Editing a nanobody against a Zunongwangia TOBE domain-containing protein

The starting design was a 124-residue nanobody modelled with all three CDRs against a TOBE domain-containing protein from an unclassified Zunongwangia. Numbering is sequential along each chain, with no antibody scheme applied.

Target: MNTLKGEISAIHSSGSLSMLSILVKGLQLKVIVVETPETASYLRTGKEINLLFKETEVILACGPFSAISIENRIPGTIIKILQGELLSEIKISTLQGEITAVIANTAIEELQLSKNTEVIVMVKSNEIMLSE

Starting nanobody: QVQLVESGGGLVQAGDSLRVSCAGSGFNFYYLIMGWFRQAPGKEREFVASIFMTTMIYYADSVRGRFTISRDNAESMMYLQMNSLKPEDTAVYYCAAVDPNVWSWDRPESYDYWGQGTQVTVSS

Predicted starting complex, target first:
């Protein structure tokens, strides 16, 4: 489980959903929750909050691209690859913190990922959970 | 607040080289997507090149192999080295920047911060 710490900077609600902007060391991340300020007291601007997301929900990109629907994009550098038989753990250093991705070995080979490769860490706004 | 200032434009002859620069101030320059755009009179702004971090570089097809984008994060500078210039490269060149939460690095509407531009004129 990856954990980043940030501060809620904006809340936009519609029905039972809220789209949050959360400031994490100079980068705005987007999180969707099925809660509103009326149903959850922690949903307020200025609230310090933990962002949690699974290593298996991290997508890595290298190189430019023009059409992808993932809102959260965190620049980083690979510091370690722990190779398994089918999947590998990749440790990425970012300004926002160390992030772990679990990536298929075939994708690592195709993208030529190695220590010191610059990558963009991607995670969908609906795959991030919040914790007080 | 991000602020951008271009410099280094001028009049050159076809086949010449020229380097334009973009000086930035503001937040962590390394974590911004930076781009060069150009606009000839009566035309829309067109994409030239973009860079993210140090190795994520993209060029328009019309300049690939002739132009080189680079940046110096310690000095908060971005550069565009333009070689083998052609009259059709004549334009005002703009630097631009945006937070990395954008989808398209080659579209001017994706960029939030813009310089005022520097003129490059290539005579035949």
């Amino acid at each position: 489980m990856n954990t980043l710490k940030g501060e809620i900077s904006a809340i936009h609600s519609s029905g039972s959903l809220s789209m949050l902007s959360i400031l994490v060391k100079g980068l705005q991340l987007k999180v969707i929750v099925v809660e509103t300020p009326e149903t959850a007291s922690y949903l307020r601007t200025g609230k310090e909050i933990n962002l949690l997301f699974k290593e298996t929900e991290v997508i890595l990109a290298c190189g430019p691209f023009s059409a992808i629907s993932i809102e959260n994009r965190i620049p980083g550098t690979i510091i370690k690859i722990l190779q398994g038989e089918l999947l590998s753990e990749i440790k990425i250093s970012t300004l926002q913190g160390e992030i772990t991705a679990v990536i298929a070995n075939t994708a690592i080979e195709e993208l030529q990922l190695s220590k010191n490769t610059e990558v963009i860490v991607m995670v969908k706004s609906n795959e991030i959970m919040l914790s007080e | 607040q991000v602020q951008l200032v271009e410099s280094g434009g001028g009049l050159v002859q076809a086949g010449d080289s020229l380097r334009v620069s973009c000086a930035g101030s503001g937040f962590n320059f390394y974590y911004l997507i930076m781009g060069w755009f150009r606009q000839a009179p009566g035309k829309e702004r067109e994409f030239v090149a973009s860079i993210f971090m140090t190795t994520m570089i993209y060029y328009a097809d019309s300049v690939r192999g002739r132009f080189t984008i680079s940046r110096d994060n310690a000095e908060s500078m971005m550069y565009l080295q333009m070689n083998s210039l052609k009259p059709e490269d004549t334009a005002v060149y703009y630097c631009a920047a945006v937070d990395p939460n954008v989808w398209s690095w080659d579209r001017p509407e994706s960029y939030d911060y813009w310089g005022q531009g520097t003129q490059v004129t290539v005579s035949s």

CDR2 lay across the target's strands, with binder F52, M53 and M56 covering a patch around target P75 and I120, and binder T54 and T55 hydrogen bonding to target E118. In CDR1, Y30 also bonded to target E118, while Y31 rested on target P75 and L95. CDR3 reached target L27, R73 and the loop running from P64 to E71. All structures and outcomes here were computed, with effects judged by comparing predicted interfaces, and none was measured. Each mutant was built on the best design so far, called the baseline.

When introduced into this binder, M53->L in CDR2 was predicted to impair binding. Methionine had lain against target P75, G76 and E118, but the leucine mutant could not be placed reliably. A branched side chain may have fitted less easily in this setting, and the edit was dropped.

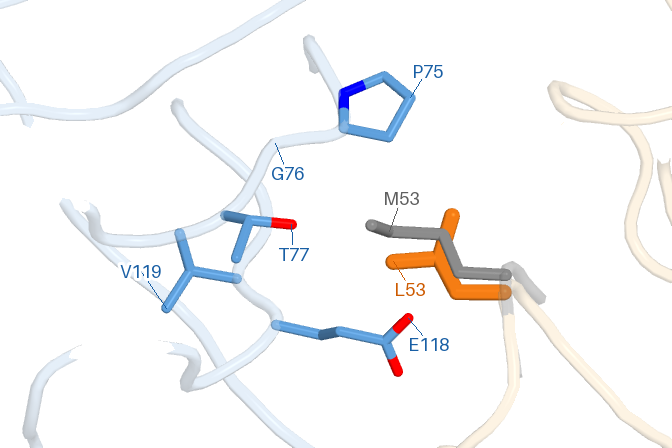
M53->L beside target P75, G76 and E118, with the old side chain gray, the new one orange and target residues blue. Dashes in these pictures mark polar contacts in a single prediction; some don't hold up in repeat predictions, and the text doesn't count them.

V102->I with S104->P, both in CDR3, likely left complex formation unaffected. Position 102 lost its backbone hydrogen bond to target R73, and proline, lacking serine's hydroxyl, only grazed target S66 instead of bonding to it. Binder W103 picked up target F65 and S66, perhaps in compensation. Neither edit was kept.

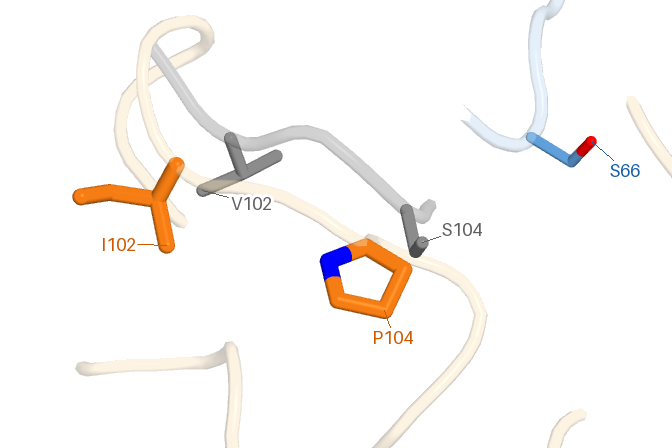
V102->I and S104->P, with target S66.

Relative to the baseline, P100->F in CDR3 made the nanobody a better predicted binder. Proline had reached only target L27, whereas the phenyl ring also covered R73 and P75. That extra nonpolar surface apparently outweighed the loss of the hydrogen bonds from binder V102 and S104. This became the baseline.

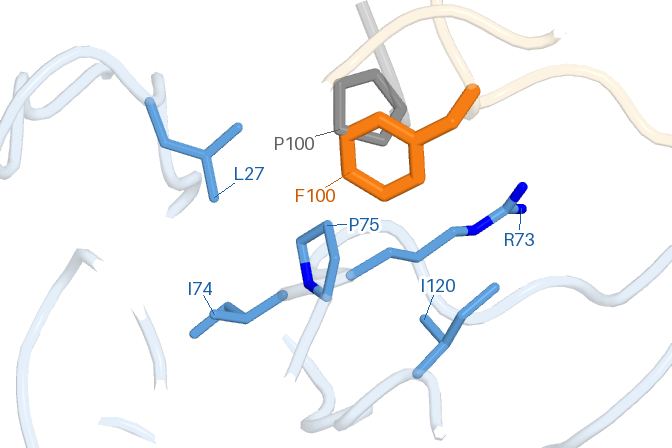
P100->F among target L27, R73, P75 and I120.

With F100->R, the nanobody was expected to bind less strongly. Arginine held none of the ring's contacts, and a positive charge is plausibly unwelcome on a greasy patch bordered by target R73. New contacts from binder N101 and W103 to target E71 came with losses at target G76 and P64. Phenylalanine stayed.

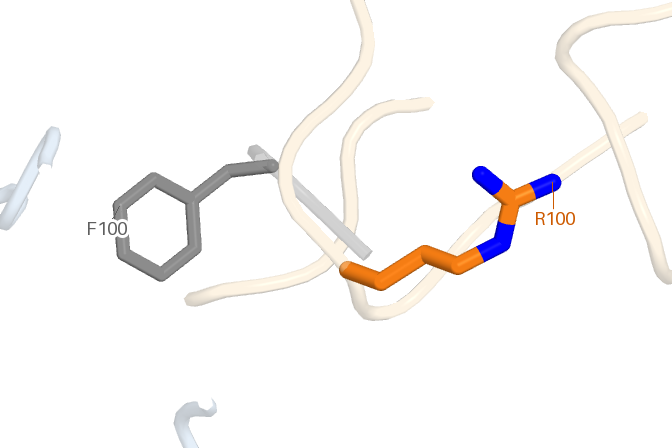
F100->R, with the old binder laid onto the new pose and no target residue near enough to draw.

After Y31->N in CDR1, together with M53->L and T55->S in CDR2, the predicted affinity was much lower. Binder Y31 had covered target P75 and L95 and hydrogen bonded to Q96, while M53 and T55 both met target E118. No dependable pose remained. Losing the ring and threonine's methyl group may have stripped away useful packing, but the blame could not be divided among the three edits, which were all discarded.

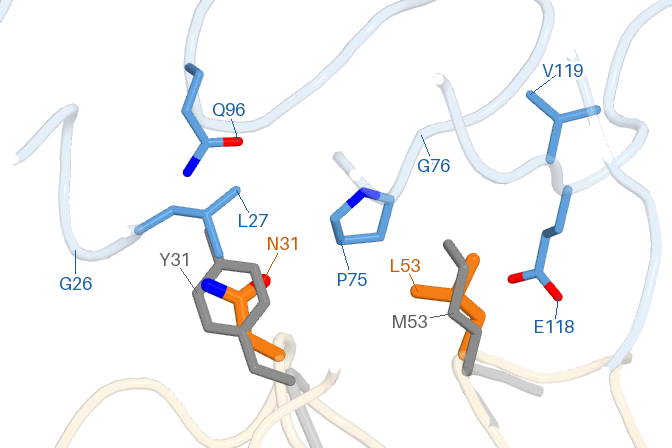
Y31->N and M53->L near target P75, G76, Q96 and E118.

The modelling suggested that F52->V with T55->V, both in CDR2, severely hindered recognition of the target. Valine is much smaller than the ring that had spanned target P75 and I120, and it mimics threonine's shape without the hydroxyl that can bond to target E118. Either loss could explain why no convincing complex emerged, and the baseline stood.

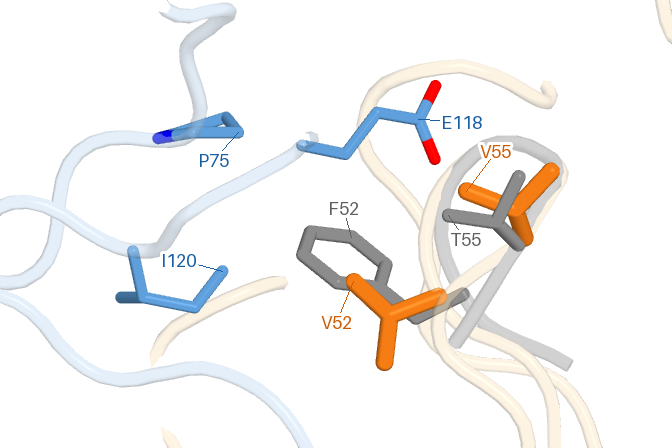
F52->V and T55->V by target P75, E118 and I120.

Introduced together, Y58->Q in CDR2 and V102->T in CDR3 improved predicted binding. Glutamine leaned on target P64 as tyrosine had, and threonine brushed target R73 as valine had. Smaller or more polar groups may suit these edge positions, although the contacts did not explain the gain. Both edits were carried forward.

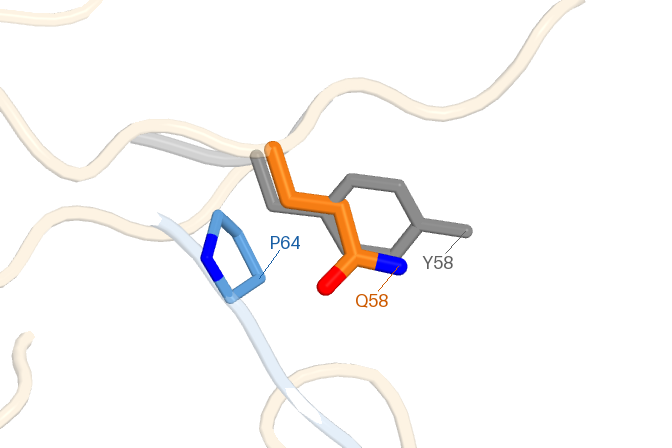
Y58->Q next to target P64.

S104->G with P108->L in CDR3 likely favored complex formation. Neither position touched the target consistently before or after. Adding a glycine and removing a proline both give a backbone more freedom, so the loop may have settled more comfortably, but that is only an inference. The pair joined the baseline.

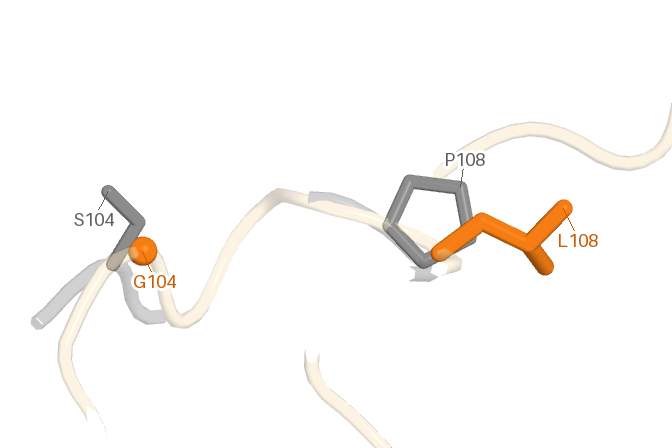
S104->G and P108->L, with no target residue close enough to show.

Compared with that baseline, M53->L and I57->A in CDR2, plus W103->P in CDR3, gave an equivalent predicted binder. Leucine retained target P75 and E118 but missed G76, and position 57 stayed out of contact. Binder W103 by now rested only on target A67, a contact that the much smaller proline also made. Binder W105 gained target G63, but the edits were not adopted.

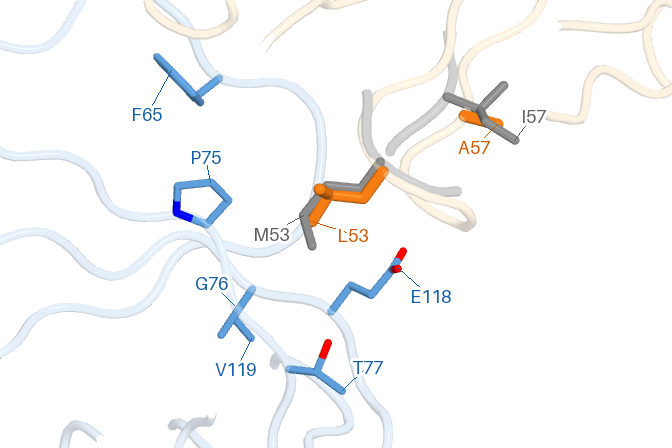
M53->L and I57->A, with target F65, P75, G76 and E118.

Edited by Y30->H in CDR1 and F52->K in CDR2, the nanobody was predicted to bind far less strongly. In the baseline, binder Y30 lay on target P75 and L95, and F52 on target P75 and I120. The mutant had no trustworthy pose, possibly because a smaller polar ring and a charged chain made poor covers for that hydrophobic surface. Both edits were rejected.

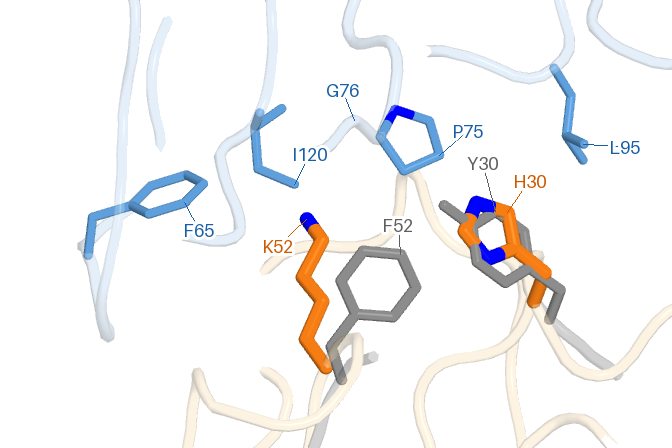
Y30->H and F52->K around target P75, L95 and I120.

After M53->L alone on this baseline, the computed affinity was about the same. Leucine again met target P75 and E118 without reaching G76. The same edit had hurt the starting design, so the improved interface may have been better able to absorb a small loss. Methionine was retained.

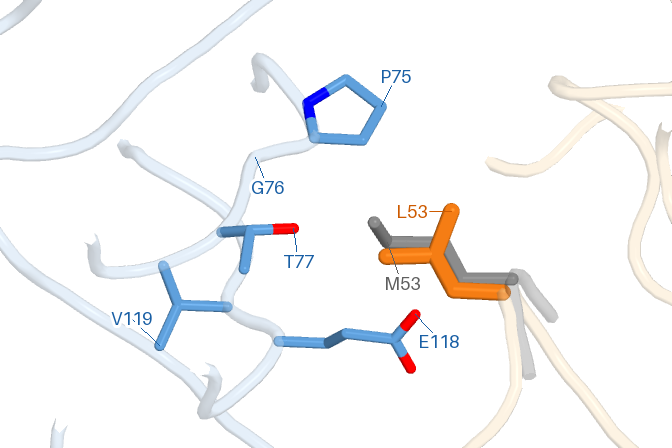
M53->L alongside target P75, G76 and E118.

The predictions suggested that L32->M in CDR1 with D112->E in CDR3 did not affect recognition. Both swaps preserved the side chain's character, and neither position had a lasting contact with the target in either form. The baseline was unchanged.

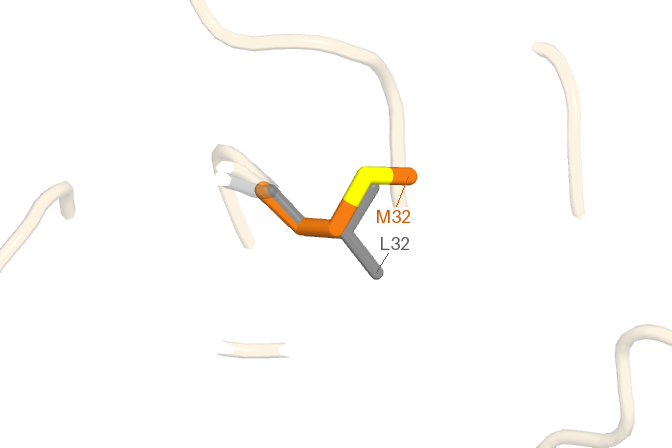
L32->M, with no target residue within drawing range.

When introduced together, M53->L and W103->P had no appreciable effect on predicted binding. Leucine gave up target G76 as before, and proline took over the contact with target A67. The large indole therefore seemed dispensable on this baseline, though the mutant was not taken forward.

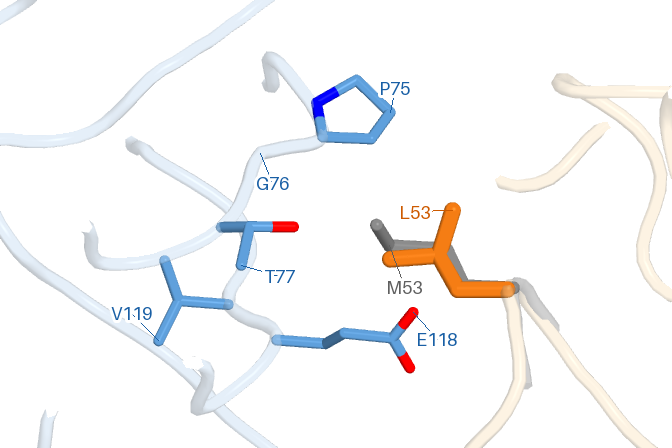
M53->L against target P75, G76 and E118.

R107->K in CDR3 likely left complex formation as it was. The swap kept a positive charge at a position where neither side chain steadily engaged the target. Arginine remained in the baseline.

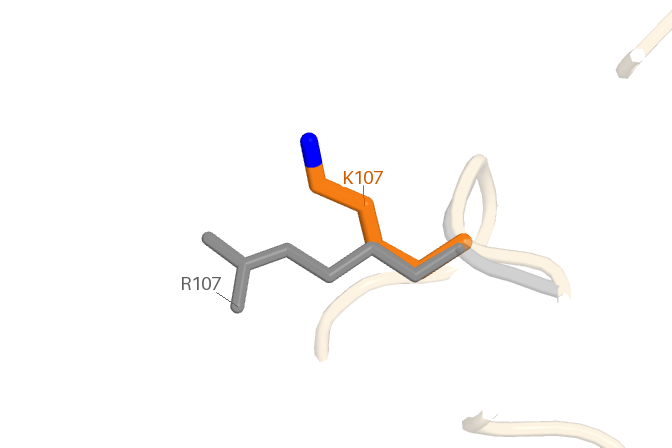
R107->K, with no target residue near enough to appear.

Relative to the baseline, I33->V in CDR1, with W103->P and R107->K in CDR3, made a better predicted binder. Positions 33 and 107 stayed clear of the target and proline kept target A67, while binder F100 extended onto target I120. The two CDR3 edits had appeared in neutral mutants, which hints that trimming position 33 let the loops shift. However, I33->V was never tested alone, so the gain belonged to the combination. All three were kept.

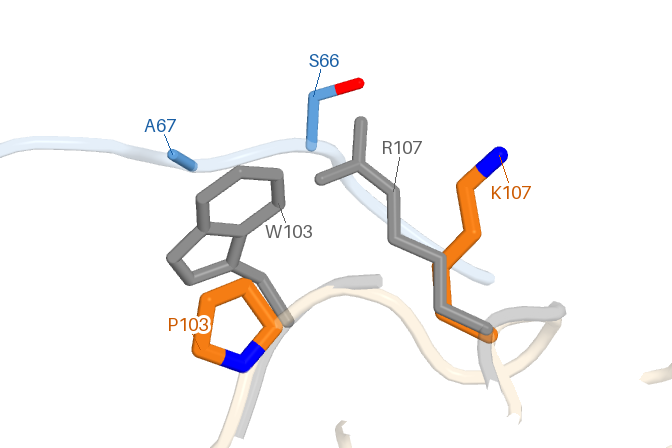
W103->P and R107->K, with target S66 and A67.

With T55->Y in CDR2 and F100->W in CDR3, binding was expected to be much weaker. Tyrosine preserved the backbone hydrogen bond to target E118 but lost the side-chain one. Tryptophan kept target R73, P75 and I120 but left L27, and binder F52 came off target I120. The bulkier residues may have disturbed a close fit, though their effects were not separated. Neither was adopted.

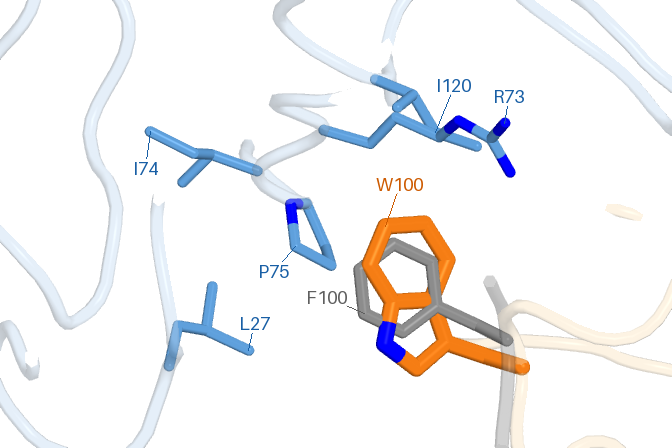
F100->W amid target L27, R73, P75 and I120.

After M53->H in CDR2 and N101->A in CDR3, the predicted affinity was lower. Histidine touched target E118 but lost P75 and G76, while alanine kept the backbone hydrogen bond to target R73. Since leucine at 53 had held target P75 in the mutants that tolerated it, lost hydrophobic cover is a plausible cause, though N101->A may have contributed. New contacts from binder P103 to target F65 and S66, and from binder W105 to target I120, did not rescue the mutant.

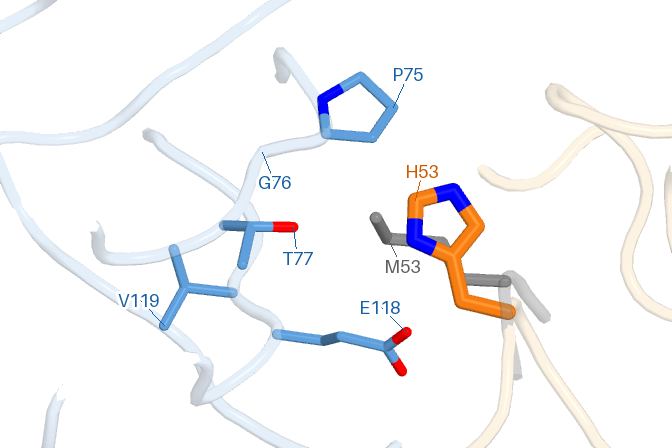
M53->H near target P75, G76 and E118.

The best design overall carried I33->V, Y58->Q, P100->F, V102->T, W103->P, S104->G, R107->K and P108->L. It was predicted to bind far better than the starting nanobody, with a confidently modelled interface.

Final nanobody: QVQLVESGGGLVQAGDSLRVSCAGSGFNFYYLVMGWFRQAPGKEREFVASIFMTTMIQYADSVRGRFTISRDNAESMMYLQMNSLKPEDTAVYYCAAVDFNTPGWDKLESYDYWGQGTQVTVSS

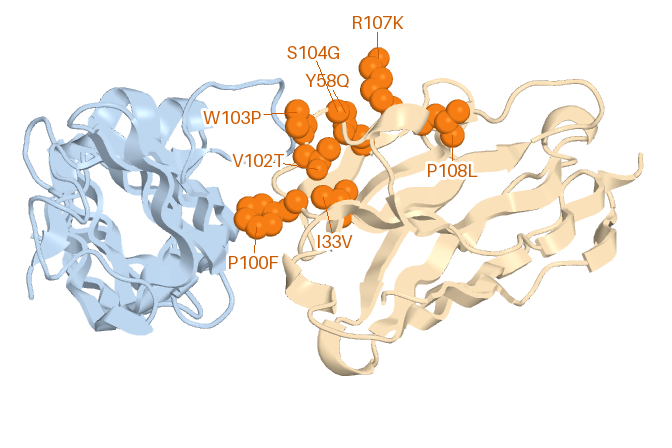
The final complex, with the target pale blue, the binder pale orange and side chains that differ from the start as orange spheres.

For this target, the predictions favored hydrophobic cover centered on target P75 and extending to L27, L95 and I120. Binder Y30, Y31, F52 and F100 supplied the rings, helped by M53 and M56. Phenylalanine at 100 had the clearest support, beating both proline and arginine in single edits, while leucine at 53 was at best neutral. The favored design also held target E118 through the small hydroxyl-bearing binder residues T54 and T55, target Q96 through binder Y31, and target R73 through the backbone of binder N101.

Along the target's P64 to A67 loop, binder W105 stayed in contact, and glutamine at 58 and proline at 103 sufficed. The predictions argued against charged, polar or much smaller replacements on the central hydrophobic patch, against replacing T55, and against extra bulk at 55 and 100 together. Apart from the result for arginine at 100, those cautions rested on combined edits.